# Designing a minibinder against a glycosyltransferase domain

The target was a glycosyltransferase family 28 C-terminal domain protein from Bacillota. Its site combined hydrophobic strands with neighboring helices and loops.

Target sequence: MIFVTVGTHEQQFNRLIKEVDRLKGEGFIQDEVFIQTGYSSYIPQYCEWEKIISYEKMNKLIEGSDVIITHGGPATFMGVFAKGKTPIVVPRQKNLESM

Starting minibinder, 85 residues: GPAYRPKHFVPIIVEDPEADEEEVREAIEFFLSRGYRVFVRRVRDLALGLRRSIEQALAGEPPLPPPVPDDDRYVYDPGVPPDAQ

Modelled complex:
């Protein structure tokens, strides 16, 4: 399972969400994918998703996932490291078009 | 697997050319200040960087700084010099 989160800040991060969803839809990712989309406007077509998830659900997703991809929020990092895992970090790059 | 796999090496994927953006710098500084080492993967295409990083993670091989490739689609720039572990 792969868990992706862009956090809950109001800044859009459609670029990350779209690319993960595209990789799933094109078959490059065969694992189950869950995306916390936060306030981003893109709605995944091929991945499971929710905008806001409980702390308990986030902990279960982190524990149950082989891969964790995050925008770089400190709370997410600490939760991942506390479970002995290392995330893949994709920071926002504001100068790129929101996609 | 390989002889070394540092648990503190955090891969950070950035799309070329804007590695010095405020959020990228803040993420690097956050990890360095906490005693982690970072591996910055500069890519021309976010999807390609995601694929490679996901494939490495699913194989149970956390990213190590690769040898500098002859592939102009990737720019490697670690936030900290690689250890010779």
């Amino acid at each position: 399972m792969i868990f992706v989160t862009v956090g809950t800040h109001e800044q859009q991060f459609n670029r990350l969400i779209k690319e993960v969803d595209r990789l799933k839809g094109e078959g490059f990712i065969q694992d189950e994918v869950f995306i916390q989309t936060g306030y981003s406007s893109y709605i995944p077509q091929y991945c499971e998703w929710e905008k806001i998830i409980s702390y308990e659900k986030m902990n279960k997703l982190i524990e149950g996932s082989d891969v964790i991809i995050t925008h770089g929020g400190p709370a997410t990092f600490m939760g991942v490291f506390a479970k002995g895992k290392t995330p893949i970090v994709v920071p926002r790059q504001k100068n790129l078009e929101s996609m | 697997g390989p002889a070394y796999r540092p648990k503190h090496f955090v891969p950070i994927i950035v799309e070329d050319p804007e590695a010095d953006e405020e959020e990228v710098r803040e993420a690097i500084e956050f990890f360095l200040s906490r005693g982690y080492r970072v591996f910055v993967r500069r890519v021309r295409d976010l999807a390609l960087g995601l694929r490679r990083s996901i494939e490495q993670a699913l194989a149970g091989e956390p990213p190590l700084p690769p040898p500098v490739p002859d592939d102009d689609r990737y720019v490697y720039d670690p936030g900290v010099p690689p250890d010779a572990q």

All structures and outcomes here are model predictions, and experiments might show otherwise. Each variant was built from, and compared with, the best design so far; its replacements were discarded unless stated otherwise. Residues belong to the binder unless marked as the target's.

## E21K and F30Y

With E21K and F30Y, both in the first helix, predicted binding was about unchanged. Position 21 had no steady contact with either charge. Tyrosine lay against target P74 and F77 as phenylalanine had, suggesting room for its hydroxyl.

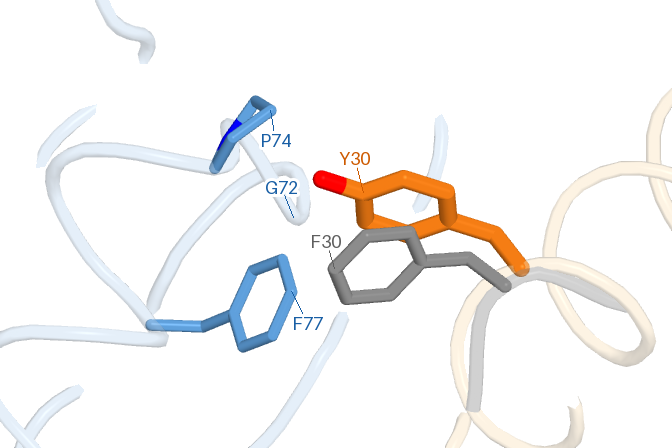
F30Y near target P74 and F77, with the old side chain gray, the new one orange and target residues blue. Here and below, any dashes link polar atoms that lie close in one sampled model; the text counts only contacts that most of the models share.

## L46H and S53W

The variant carrying L46H and S53W, in the second helix, underperformed in silico. Leucine had touched target R15 and E19, whereas histidine reached only R15. Despite its bulk, tryptophan merely grazed target I88, which serine had rested against.

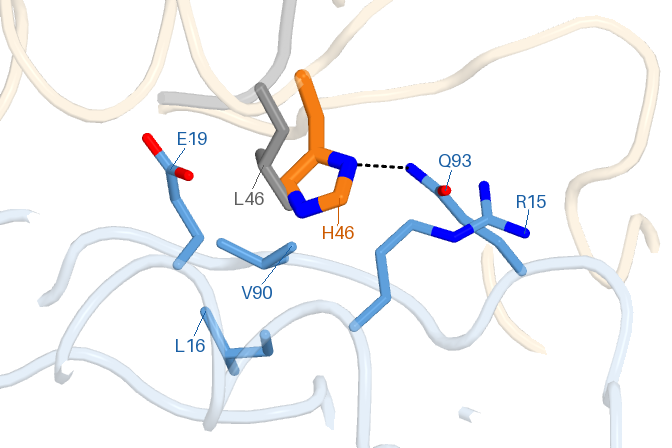
L46H beside target R15, L16 and E19.

## P11V and L58K

P11V with L58K was predicted to bind far better, and both were kept. In the first strand, V11 preserved the backbone hydrogen bond to target V89 but lost proline's packing against target P87 and I88. In the second helix, K58 retained leucine's contact with target V67 and added a salt bridge to target D31. Lysine plausibly suited this spot by combining a hydrocarbon stem with a positive tip, though either replacement could have contributed.

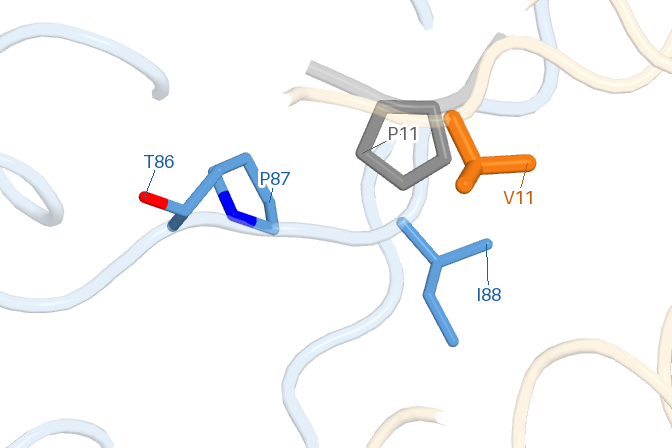
P11V beside target T86, P87 and I88.

## I13D, V14E and F30Y

Together, I13D, V14E and F30Y underperformed by a wide margin in silico, and the pose shifted. I13 had packed against target I88 and V90 and hydrogen-bonded to the backbone of target V89; aspartate lost all of this. E14 found no steady partner, and Y30 kept only target F77. Because F30Y had appeared tolerated earlier, placing acids on a strand beside hydrophobic surface was the likelier cause.

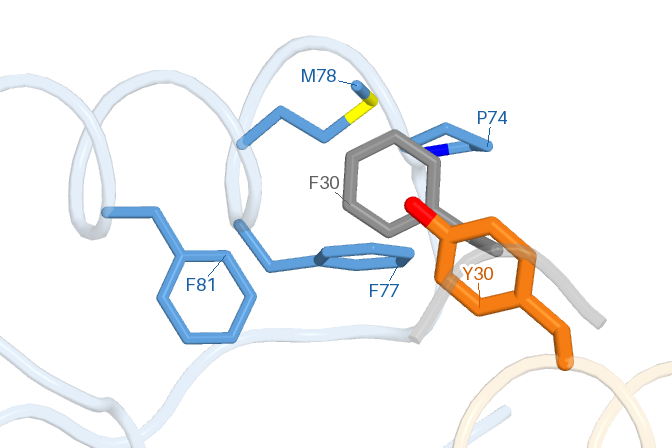
F30Y among target P74, F77, M78 and F81.

## V11A and A47S

Predicted binding was worse with V11A and A47S. A11 maintained the backbone bond to target V89. S47, in the second helix, exchanged alanine's contact with target L23 for hydrogen bonds to target E19 and R22. Such bonds compete with water and may not have repaid the lost packing.

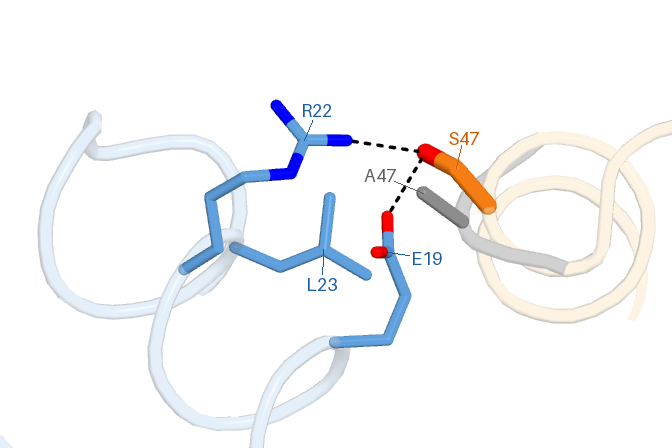
A47S near target E19, R22 and L23.

## E15L and I54V

The E15L and I54V variant underperformed in silico. Leucine, on the strand, could not form glutamate's salt bridge with target R15. In the second helix, I54 had reached target I2, I29, V67 and I69, but the shorter valine touched only V67, probably underfilling this hydrophobic pocket.

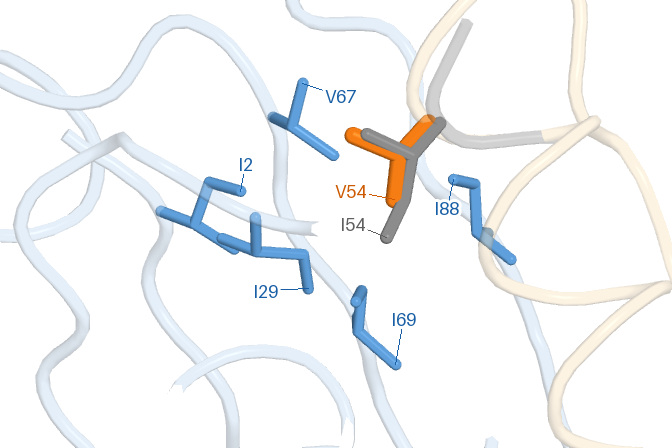
I54V among target I2, I29, V67 and I69.

## E15K and L50E

E15K plus L50E was predicted to bind far worse, with no reliable pose. Lysine put a positive charge where glutamate had paired with target R15. Glutamate replaced a second-helix leucine nestled against target L16, L23 and I69, where burying a charge would likely be costly.

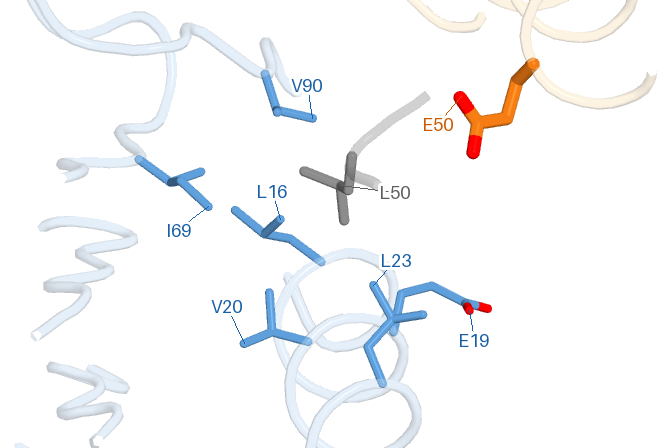
L50E near target L16, L23 and I69, with the variant laid onto the earlier design's pose.

## E15R and V24Q

Combining E15R and V24Q also gave far worse predicted binding. Arginine kept the backbone hydrogen bond to target Q93 but lost the salt bridge to target R15, which it might repel. In the first helix, glutamine only brushed target P91, where valine had packed. The binder shifted, pulling L46 off target R15 and E19.

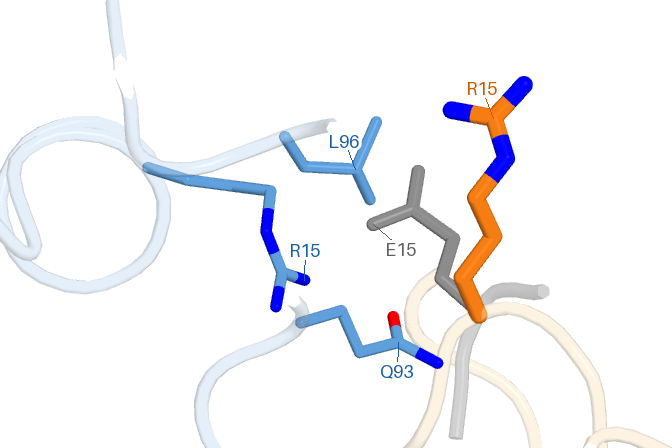
E15R near target R15, Q93 and L96.

## V10A, F30L and L50K

The V10A, F30L and L50K variant underperformed severely in silico, and its placement was uncertain. The first two shrank side chains that had touched target T86 and the patch around target F77, respectively. Both charges tried at position 50 had now accompanied large losses, consistent with a need for hydrophobicity, although neither was tested alone.

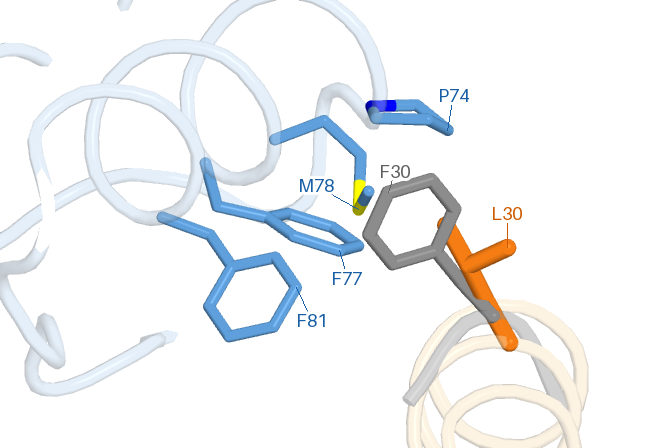
F30L among target P74, F77, M78 and F81.

## V14I and I28R

V14I with I28R was predicted to bind worse. Isoleucine gained contact with target P91, whereas valine had only skimmed target Q93. Position 28, in the first helix, had no steady partner before or after. F30 lost target P74, but the contacts offered no clear explanation.

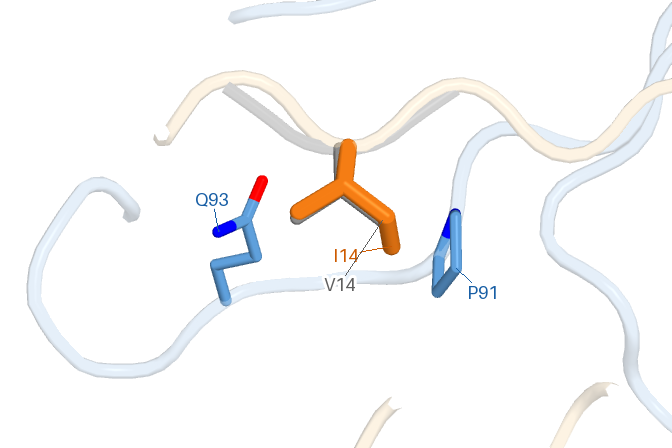
V14I near target P91 and Q93.

## P2A and K58L

P2A and K58L together underperformed in silico. Loop position 2 made no steady contact either way. L58 still touched target V67 but gave up the salt bridge to target D31, supporting, without proving, the value of lysine.

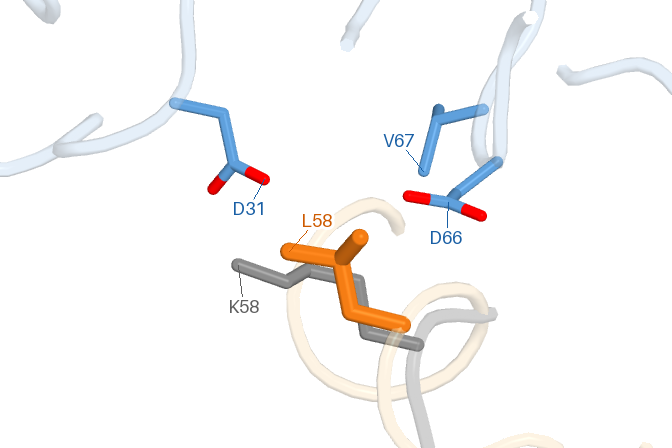
K58L beside target D31, D66 and V67.

## V10S, V14I and Y36W

The variant with V10S, V14I and Y36W outperformed the best design so far in silico, and all three were kept. The strand shifted by about one residue: I14 took over I13's packing against target I88 and V90 and its backbone bond to target V89. S10 sat more loosely against target T86 than valine had. In a loop, W36's larger ring added target P87 to tyrosine's contact with target F81. Since V14I had earlier accompanied a loss, any benefit from it seemed to depend on context.

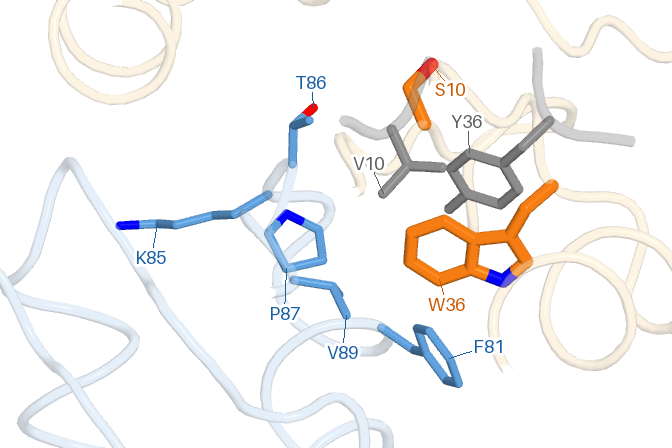
Y36W and V10S near target F81, T86 and P87.

## I14L, L46V and I54A

I14L, L46V and I54A made predicted binding far worse, leaving no dependable pose. Leucine is less suited to strands than isoleucine, valine shortened the side chain touching target R15, E19 and V90, and alanine removed most of the one filling the pocket around target I69. Any of these could have mattered.

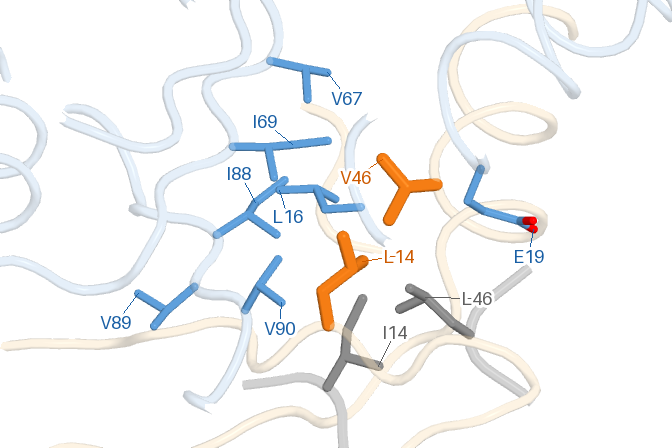
I14L and L46V near target E19, I88, V89 and V90.

## V11L and P62S

With V11L and P62S, the design underperformed heavily in silico. The pose changed: L11 touched target V89 and P91 instead of P87 and V89, and I12 lost its backbone bond to target P87. Serine also dropped the loop proline's contact with target T86. Disturbed strand pairing was a plausible cause.

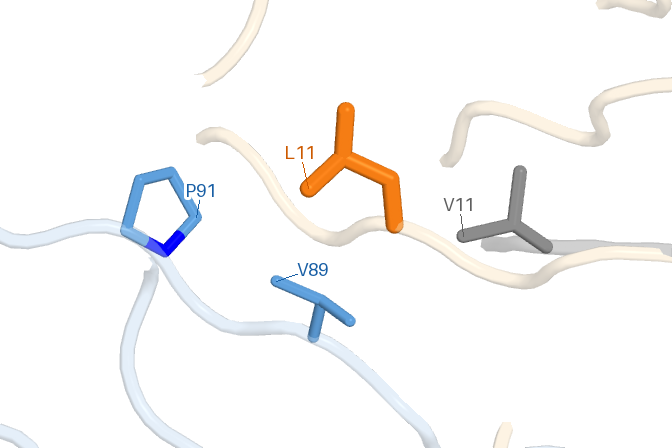
V11L near target V89 and P91, with the old binder laid onto the new pose.

## F31M, L46Q and K58Y

The F31M, L46Q and K58Y variant was predicted to bind far worse and sat differently. In the first helix, methionine lost phenylalanine's contact with target F81. Q46 hydrogen-bonded to target R15 but left target V90, while Y58 traded the salt bridge with target D31 for a hydrogen bond. The new bonds apparently did not offset these losses.

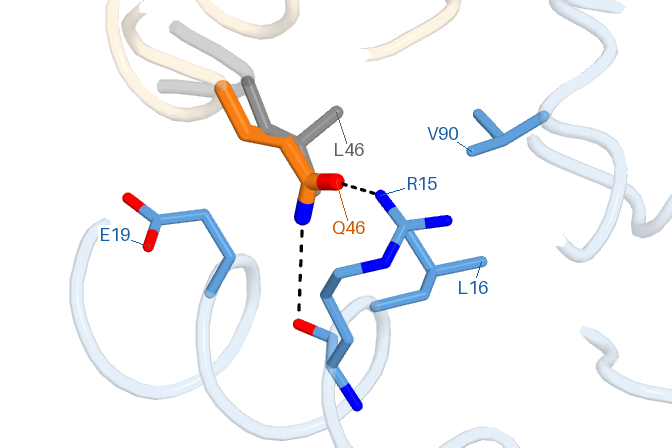
L46Q near target R15, E19 and V90.

## E18Y, L50V and I54W

E18Y, L50V and I54W underperformed in silico. Loop residue 18 moved from target R15 to Q93. V50 retained only target L23, and W54, although larger than isoleucine, lost target I69. Shape seemed to matter here as well as hydrophobicity.

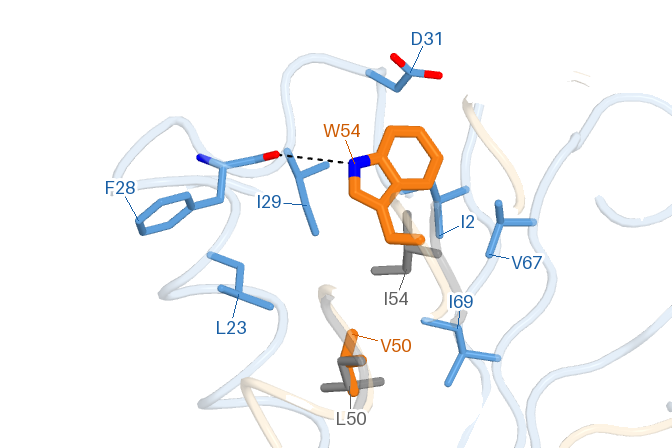
I54W and L50V near target L23, I29, V67 and I69.

## V11I, I12M and F30W

Worse binding was predicted for V11I, I12M and F30W. I11 lost target V89. M12 preserved backbone bonds to target P87 and V89, but not isoleucine's packing against target T86 and I88. W30 touched target P74 and M78 instead of F77. Larger or longer side chains thus gave no assurance of a closer fit.

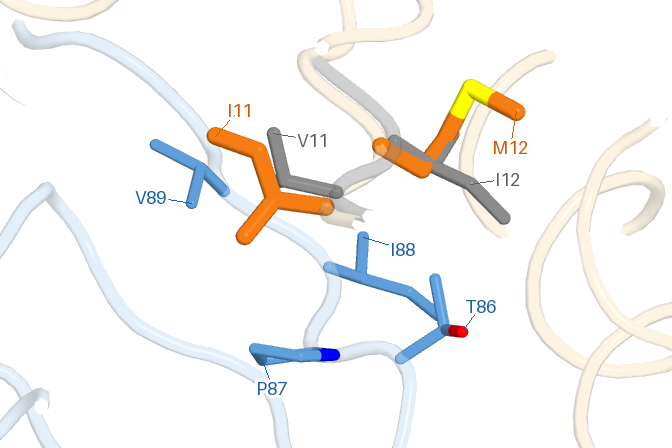
I12M and V11I along target T86, P87, I88 and V89.

## The overall best design

The best design carried V10S, P11V, V14I, Y36W and L58K. It was predicted to bind far better than the start, with a confidently modelled interface.

Final sequence: GPAYRPKHFSVIIIEDPEADEEEVREAIEFFLSRGWRVFVRRVRDLALGLRRSIEQAKAGEPPLPPPVPDDDRYVYDPGVPPDAQ

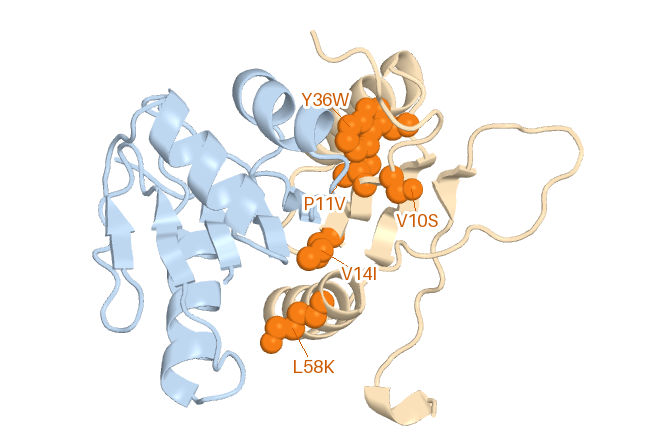
The final complex, with the target pale blue, the binder pale orange and side chains differing from the start as orange spheres.

## What this target wants from a binder

The predictions favored a strand paired with the backbone of target P87 and V89, with branched hydrophobic side chains at binder positions 11, 12 and 14. Aromatic F30, F31 and W36 covered the patch around target F77 and F81. On the second helix, L46 met target R15, E19 and V90, while L50 and I54 filled the hydrophobic surface around target L23, V67 and I69.

Charge was favored at the edges, where K58 paired with target D31 and an acid, first E15 and finally D16, with target R15. The predictions argued against charging the strand's hydrophobic positions or position 50, resizing positions 50 and 54, and trading close packing for hydrogen bonds. Because replacements were always tested in combination, these individual preferences remain inferences.